Engineer: The target is an anti-sigma factor antagonist from Shewanella.

Target sequence: MKFELKVAQHASVVTLPIRMFMAHTPTYRAALVDYIDRGHTRLVIDMQHLEYIDSSGLSVLISARNQALNYQGNIVLLSPTPAVRSLIELTRLHHIFEIFETEKLALEFLRHSSIVEESDFDKRVIADLAS

Starting minibinder sequence: SYSYLENITAEQMEELFRRVLRKFLEYLKENGPDEELEDLAEKILKAMESGEDEEGALTDVLKFIAQIPDEEVQEKVKERLEEIVDEELEEMFQ

This is the structural model for those sequences.
Amino acid sequence: MKFELKVAQHASVVTLPIRMFMAHTPTYRAALVDYIDRGHTRLVIDMQHLEYIDSSGLSVLISARNQALNYQGNIVLLSPTPAVRSLIELTRLHHIFEIFETEKLALEFLRHSSIVEESDFDKRVIADLAS
Amino acid sequence: SYSYLENITAEQMEELFRRVLRKFLEYLKENGPDEELEDLAEKILKAMESGEDEEGALTDVLKFIAQIPDEEVQEKVKERLEEIVDEELEEMFQ
Repeated sequence: MKFELKVAQHASVVTLPIRMFMAHTPTYRAALVDYIDRGHTRLVIDMQHLEYIDSSGLSVLISARNQALNYQGNIVLLSPTPAVRSLIELTRLHHIFEIFETEKLALEFLRHSSIVEESDFDKRVIADLAS
Repeated sequence: SYSYLENITAEQMEELFRRVLRKFLEYLKENGPDEELEDLAEKILKAMESGEDEEGALTDVLKFIAQIPDEEVQEKVKERLEEIVDEELEEMFQ
């Protein structure tokens, strides 16, 4: 199984399915790690369609982030649904993932983080306040 | 501080989620704001004990809580959930 992958100038966009449960997460994890290993180390995870996720699905996001960080890249989240956003905040993951409401802002964040690492903290703080 | 989350593993996230879900459902079963939520919590707990997949169980519970008409009751339930999360994070990362 493959995610829909769109390559932009400074990053790539992966669109998640409606459900991410234990039965499918080994395949999803392998696909994301493979994309990252092939050079897509700066990813926007588009969650606009994701309605249902369990702990296994959240762990896939962690695996992808840790792999991207090994390549000095990053993963950011885009447009989580209200229920999924509540889960992200409940698990405190909004403190380690930047969350954006538009693809443009997510891509701009990833472009700037590749240029200046120290400014990442300032932009993450601003993005956290907006959410 | 949340610096300990920077190194969180996939396994730790799954464990946190399960700990929180089980403890919160146990709270709802005994102290839920109405019988419908108590029954839902008991049903999910039995499924978890039999090894069944949690498949969006916490998402369903959160959606139900958001529909509680009494805002003070809804906030009290949410506050208990937040306390459980903090307790489990402290236990796992201290």

Analyst: All structures and effects on binding here are a model's predictions, not measurements.

Engineer: The first mutant combines Glu6His, Leu16Ile, Glu55Asp and Val85Arg. Binder Glu6 forms a salt bridge with target Arg65, Leu16 grazes target Thr91, Glu55 rests on target Phe21, and Val85 lies against target Leu90 and Arg92. Is binding diminished?

Analyst: Yes, it is predicted to be diminished, so the starting design stays. His6 loses the salt bridge and Ile16 has no lasting contact. Asp55 sits near target Asp54 and Arg85 near target Arg92, so like-charge repulsion may contribute.

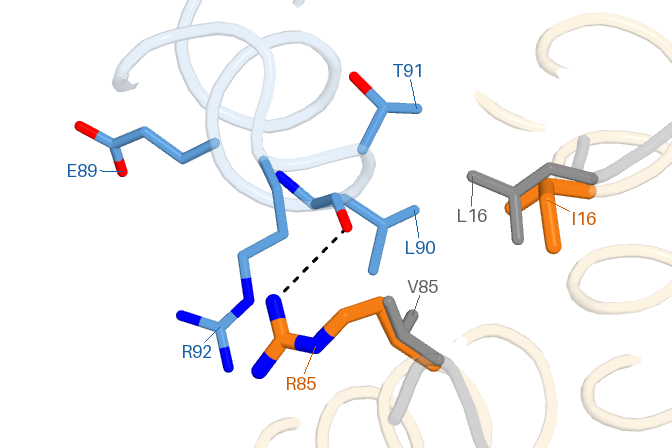
Binder swaps Val85Arg and Leu16Ile near target Leu90, Thr91 and Arg92, with old side chains gray, new ones orange and target residues blue. Throughout, dashed lines are the polar contacts of just the one model drawn; a bond that most other predictions lack is treated as absent in the text.

Engineer: Next come Glu54Leu and Leu62Lys. The binder's loop residue Glu54 touches target Asp54 and hydrogen-bonds to target Ser55, while its Leu62 meets target Ser86 and Leu87. What happens to complex formation?

Analyst: It is predicted to be strongly favoured, making this the running best. Neither new side chain makes much contact, but the binder shifts, and its Leu5 reaches target Leu93 and Ile96. Removing an acid beside target Asp54 may help, though neither swap appears alone.

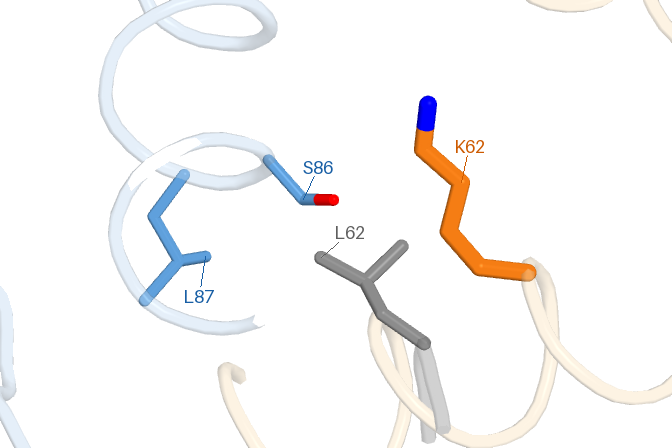
Binder swap Leu62Lys beside target Ser86 and Leu87.

Engineer: Now Ala10Asp, Glu14Asp, Lys29Ile and the reversal Lys62Leu. Binder Ala10 and Glu14 both contact target Ser55, Lys29 has no steady partner, and Lys62 skims target Ser86. Is association disrupted?

Analyst: No, the model has it promoted, and all four carry forward with Leu54. Binder Asp10 pairs with target Arg29, Asp14 keeps the hydrogen bond, Ile29 stays off the interface, and Leu62 regains target Ser86 and Leu87. The charge pair and restored nonpolar contact are both plausible contributors.

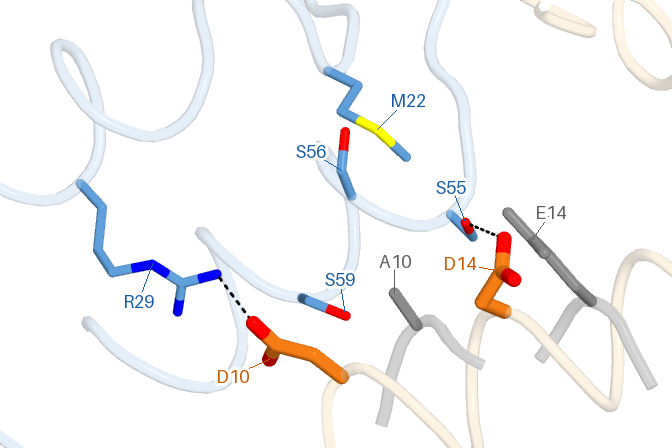
Binder swaps Ala10Asp and Glu14Asp near target Arg29, Ser55 and Ser59.

Engineer: Asp10His alone replaces the binder's partner for target Arg29. Is it likely to gain or lose affinity?

Analyst: Likely neither; predicted affinity holds, and the running best keeps Asp10. Histidine lies against target Ser55, Ser56 and Ser59 instead, which suggests the salt bridge is replaceable.

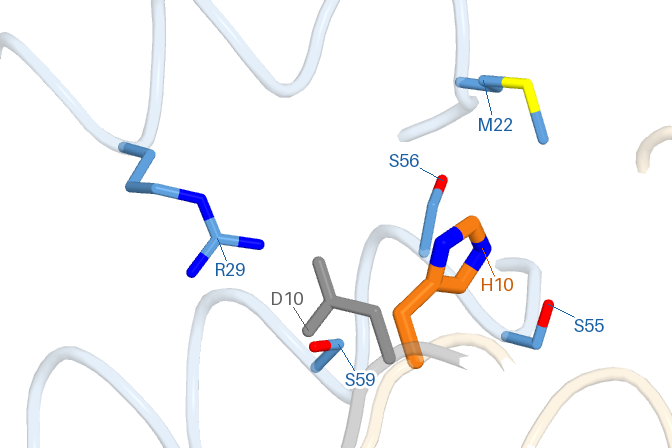
Binder swap Asp10His near target Arg29, Ser55, Ser56 and Ser59.

Engineer: Asp10Ala also replaces that partner, and comes with Val85Glu, where the binder's valine touches target Leu90. Does the pair damage binding?

Analyst: It does; predicted binding suffers badly. Binder Ala10 only brushes target Ser59, and Glu85 makes no lasting contact. Since position 10 tolerates histidine, I suspect the charge introduced near target Leu90, but alanine's small size could matter too.

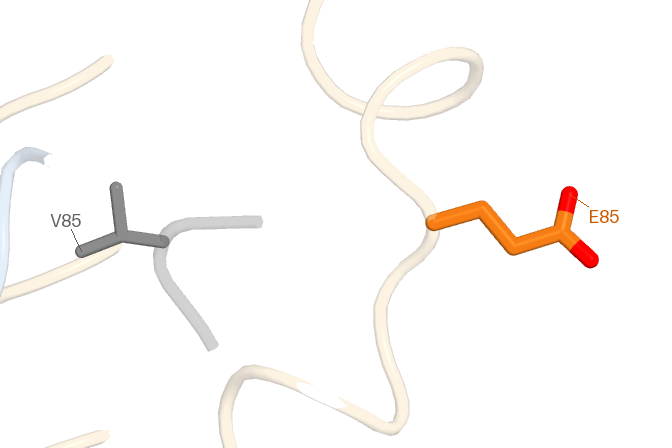
Binder swap Val85Glu, with the old binder overlaid on the new pose and no target residue close enough to draw.

Engineer: Take Tyr2His, Asp10Gln, Met13Leu and Lys63Tyr. Binder Tyr2 touches target Arg92 and His95, Asp10 pairs with target Arg29, and Met13 meets target Ser55. Binder Lys63 pairs with target Glu51 and touches target Tyr52 and Ala83. Is binding diminished?

Analyst: Yes, the prediction is weaker binding. Binder His2 keeps both neighbours, Gln10 hydrogen-bonds to target Arg29, and Leu13 moves to target Leu58 and Ser59. Tyr63 loses hold of the target. Two charge pairs disappear, but no single swap can be blamed.

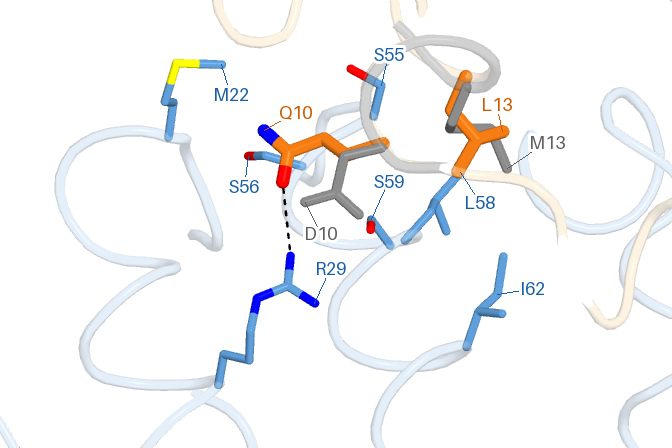
Binder swaps Met13Leu and Asp10Gln near target Arg29, Ser56, Leu58 and Ser59.

Engineer: With Met13Thr and Asp86Gln, the binder changes a residue against target Ser55 and an acid paired with target Arg92. What do you predict for complex formation?

Analyst: It is predicted to be disfavoured. Binder Thr13 still touches that serine, while Gln86 offers the arginine only a neutral hydrogen bond. Lost charge attraction could explain it, as could threonine's poorer fit in a helix.

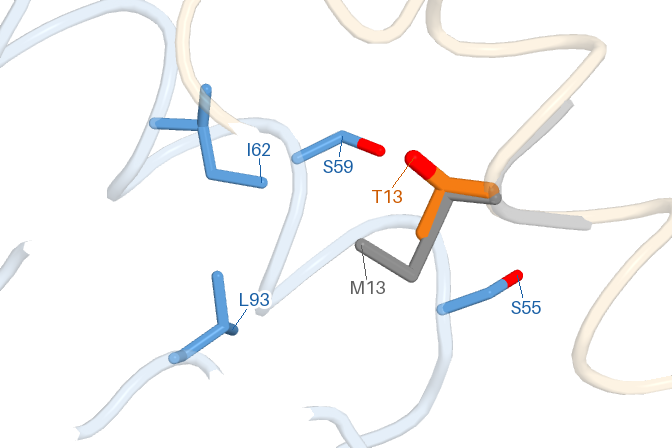
Binder swap Met13Thr near target Ser55, Ser59, Ile62 and Leu93.

Engineer: What about Leu5Val with Glu55Val? Leu5, in the binder's first helix, nestles against target Arg92, Leu93 and Ile96, and binder Glu55 rests on target Phe21. Is association disrupted?

Analyst: Yes, severely, in the prediction. Binder Val5 keeps the same neighbours, though its shorter side chain may fill the space less well. Val55 trades target Phe21 for target Asp54, and binder Lys63 loses target Glu51 and Tyr52. Either swap could be responsible.

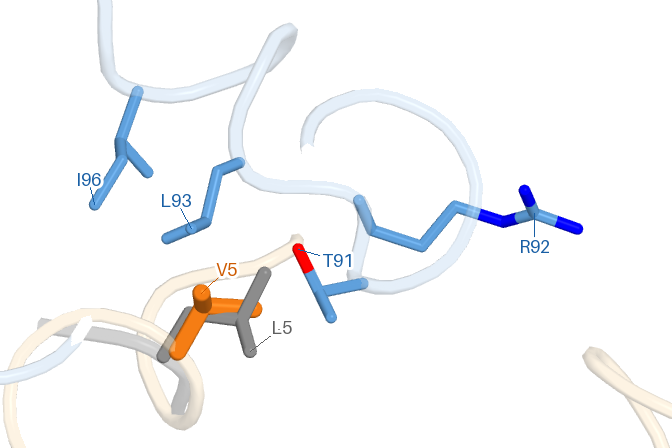
Binder swap Leu5Val among target Thr91, Arg92, Leu93 and Ile96.

Engineer: Next are Tyr2Ala and Leu89Ile. Binder Tyr2 lies against target Arg92 and His95, and Leu89 just reaches that arginine. Does affinity rise or fall?

Analyst: Probably neither; computed affinity holds, and the running best stands. Binder Ala2 keeps the histidine contact, while binder Ser1, Tyr4 and Ile89 engage the arginine. The ring seems dispensable when other residues cover for it.

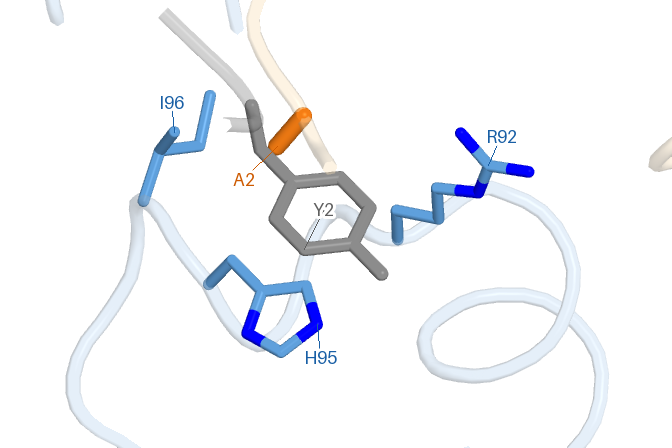
Binder swap Tyr2Ala near target Arg92, His95 and Ile96.

Engineer: Consider Glu55Arg, Leu58Ala, Thr59Ala and Leu62Gln. Binder Glu55 touches target Phe21. In the binder's fourth helix, Leu58 and Leu62 cover target Leu87, while Thr59 touches target Tyr52 and hydrogen-bonds to the backbone of target Ile53. Is binding damaged?

Analyst: It is; predicted binding drops sharply. Binder Arg55 keeps its contact, but the alanines largely lose theirs, and Gln62 only hydrogen-bonds to target Ser86. Stripping nonpolar cover from target Leu87 is a likely cause.

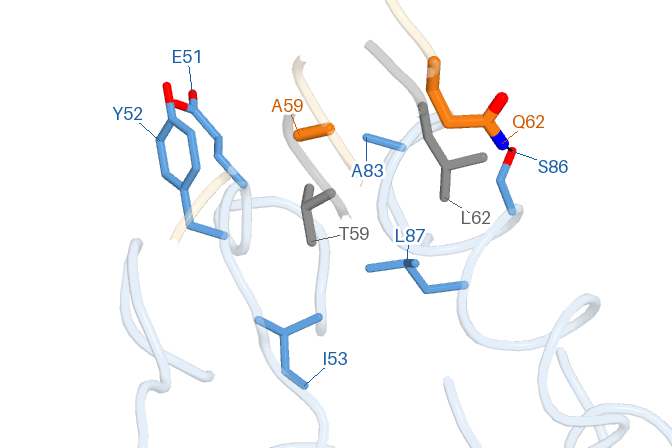
Binder swaps Leu62Gln and Thr59Ala near target Tyr52, Ile53, Ser86 and Leu87.

Engineer: Asp60Ile changes a binder residue that only grazes target Tyr52. Is binding diminished?

Analyst: No, it is predicted to be about the same, and Asp60 stays. Isoleucine settles against the tyrosine, but this contact, probably at the interface's edge, seems to add little.

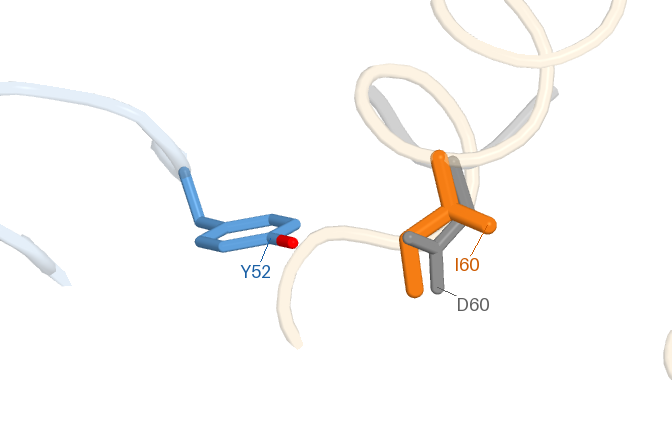
Binder swap Asp60Ile beside target Tyr52.

Engineer: Now Leu5Ser and Asp86Trp. Binder Leu5 meets target Arg92, Leu93 and Ile96, and binder Asp86 pairs with that arginine. How does complex formation fare?

Analyst: It is predicted to be strongly disfavoured. Binder Ser5 retains only target Ile96, and Trp86 leans on the arginine without balancing its charge. Losing both hydrophobic contact and a salt bridge at one patch probably explains it.

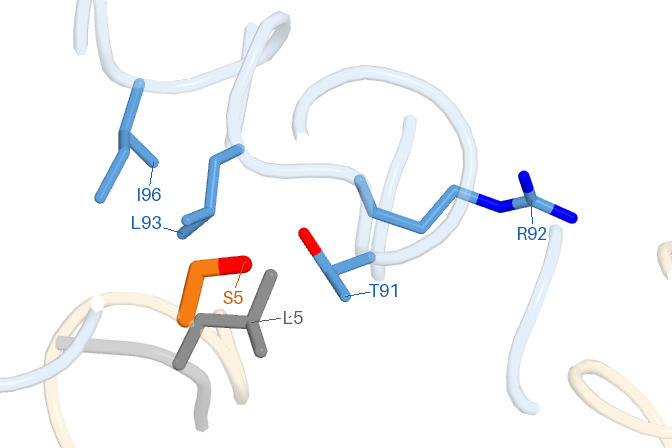
Binder swap Leu5Ser near target Arg92, Leu93 and Ile96, with the old binder overlaid on the new pose.

Engineer: In the Gly56Phe and Leu81Gln mutant, the binder replaces a loop glycine that skims target Phe21 and Asp54, and a leucine against target Leu90. Is association disrupted?

Analyst: Yes, it is expected to be badly disrupted. Binder Phe56 reaches target Arg19, Phe21 and Tyr52, and Gln81 still touches the leucine, so the contacts don't explain the loss. A polar amide may suit that leucine poorly, or the ring may strain the loop.

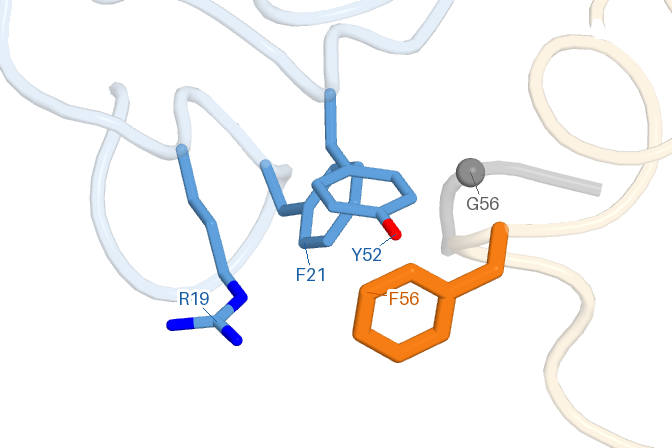
Binder swap Gly56Phe near target Arg19, Phe21 and Tyr52.

Engineer: Then Tyr2Gln, Leu5Trp, Asp14Asn and Lys63Tyr. Binder Tyr2 and Leu5 occupy the patch around target Arg92, Asp14 hydrogen-bonds to target Ser55, and Lys63 meets target Glu51, Tyr52 and Ala83. Is affinity gained or lost?

Analyst: The model expects a large loss. Binder Asn14 keeps its bond, but Gln2 hardly reaches the target and Tyr63 again finds no partner. Trp5 spreads to target Ile62 and Thr91 while leaving Arg92. Smaller and larger replacements for binder Leu5 both appear in poor mutants, hinting at a size preference, though always alongside other swaps.

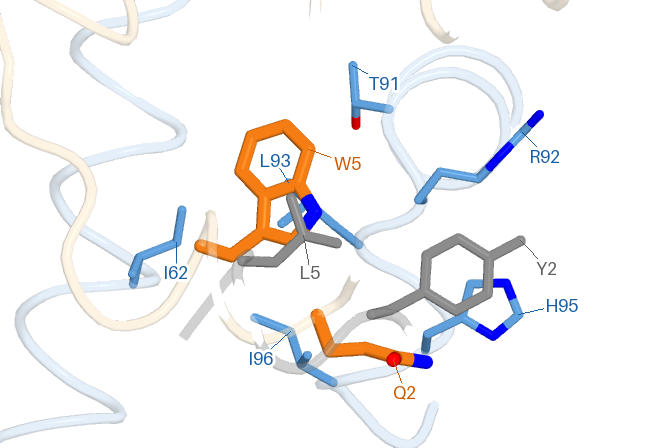
Binder swaps Leu5Trp and Tyr2Gln near target Ile62, Arg92, Leu93, His95 and Ile96.

Engineer: Next are Glu55Pro, Gly56Asn, Ala57Gly and Thr59Ile. Binder Glu55 and Gly56 lie by target Phe21, Ala57 has no steady contact, and Thr59 meets target Tyr52 and Ile53. Do they damage binding?

Analyst: They don't; predicted binding is stable, and the running best is unchanged. Binder Pro55 keeps target Phe21, Asn56 touches target Tyr52, Gly57 stays clear, and Ile59 reaches target Ala83, Val84 and Leu87. These contacts may offset the salt bridges lost to target Glu51 and Arg92.

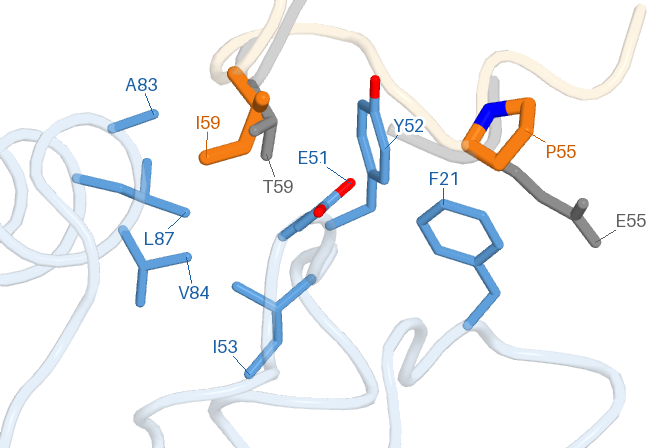
Binder swaps Thr59Ile and Glu55Pro near target Phe21, Tyr52, Ala83, Val84 and Leu87.

Engineer: Met13Phe and Phe17Tyr both sit in the binder's second helix. Met13 touches target Ser55, while Phe17 spans target Asp54, Ser55, Leu58, Leu87 and Thr91. Is binding diminished?

Analyst: Yes, greatly, by prediction. Binder Phe13 extends across target Leu58, Ile62, Thr91 and Leu93, but Tyr17 keeps only target Asp54 and Ser55. Its hydroxyl may be unwelcome among the leucines, or the new neighbouring ring may crowd it out.

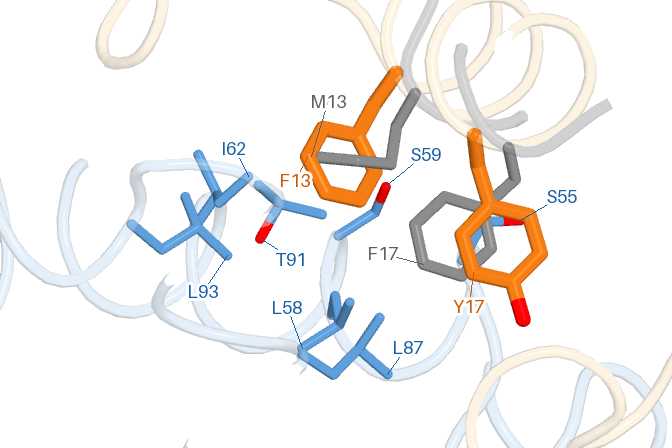
Binder swaps Met13Phe and Phe17Tyr near target Ser55, Leu58, Ile62, Leu87 and Thr91.

Engineer: Thr59Val alone removes a hydroxyl from the binder residue that touches target Tyr52 and hydrogen-bonds to the backbone of target Ile53. What do you predict for complex formation?

Analyst: It is predicted to be favoured, and this becomes the running best. Binder Val59 keeps the tyrosine contact, and binder Asp60 now hydrogen-bonds to that tyrosine too. A nonpolar side chain of threonine's shape apparently suits this spot, despite losing the backbone bond and the salt bridge from binder Lys63 to target Glu51.

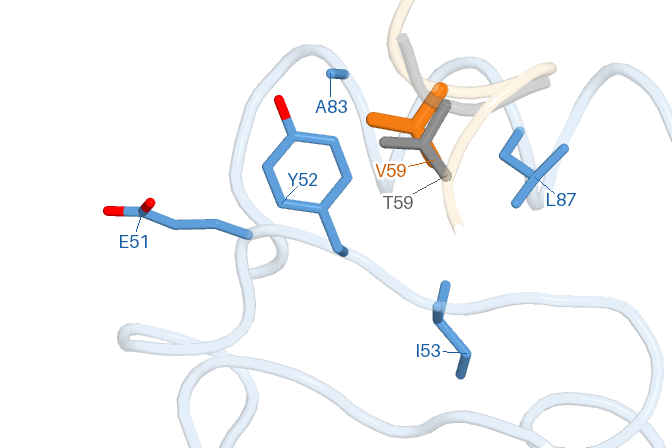
Binder swap Thr59Val near target Glu51, Tyr52, Ile53 and Leu87.

Engineer: Which design is best overall?

Analyst: That last mutant, with a confidently modelled interface and far better predicted binding than the start. It carries Ala10Asp, Glu14Asp, Lys29Ile, Glu54Leu and Thr59Val.

Final sequence: SYSYLENITDEQMDELFRRVLRKFLEYLIENGPDEELEDLAEKILKAMESGEDLEGALVDVLKFIAQIPDEEVQEKVKERLEEIVDEELEEMFQ

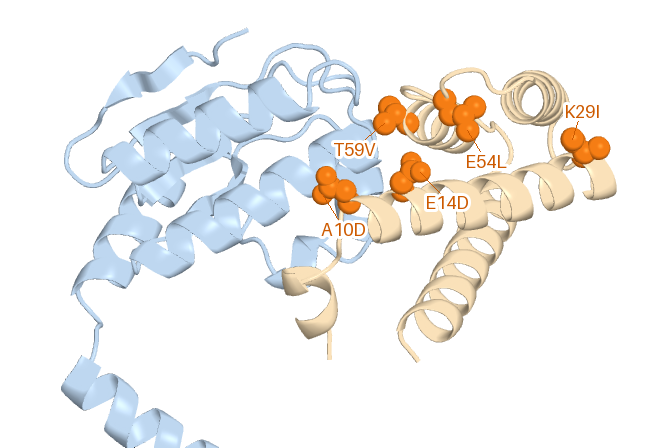
The final complex, with the target pale blue, the binder pale orange and side chains that differ from the start as orange spheres.

Engineer: What does this target want from a binder?

Analyst: The predictions favour nonpolar cover for its exposed leucines: binder Phe17 over target Leu58 and Leu87, binder Leu58, Leu62, Leu81 and Val85 around target Leu87 and Leu90, and binder Leu5 against target Leu93 and Ile96. Valine at binder position 59 suits target Tyr52, the only gain tied to a single swap.

Around that core, they favour binder acids facing target arginines: Glu6 with Arg65, and Glu82 and Asp86 with Arg92. Binder Asp14 supplies a hydrogen bond to target Ser55, while positions 2, 10 and 60 allow some variety.

They weigh against resizing binder Leu5, replacing Met13, putting polar or charged groups on the leucine-facing surface, and placing like charges beside target Asp54 or Arg92, though these lessons come from combined swaps. Extra contacts from a bulky ring do not by themselves mean better predicted binding.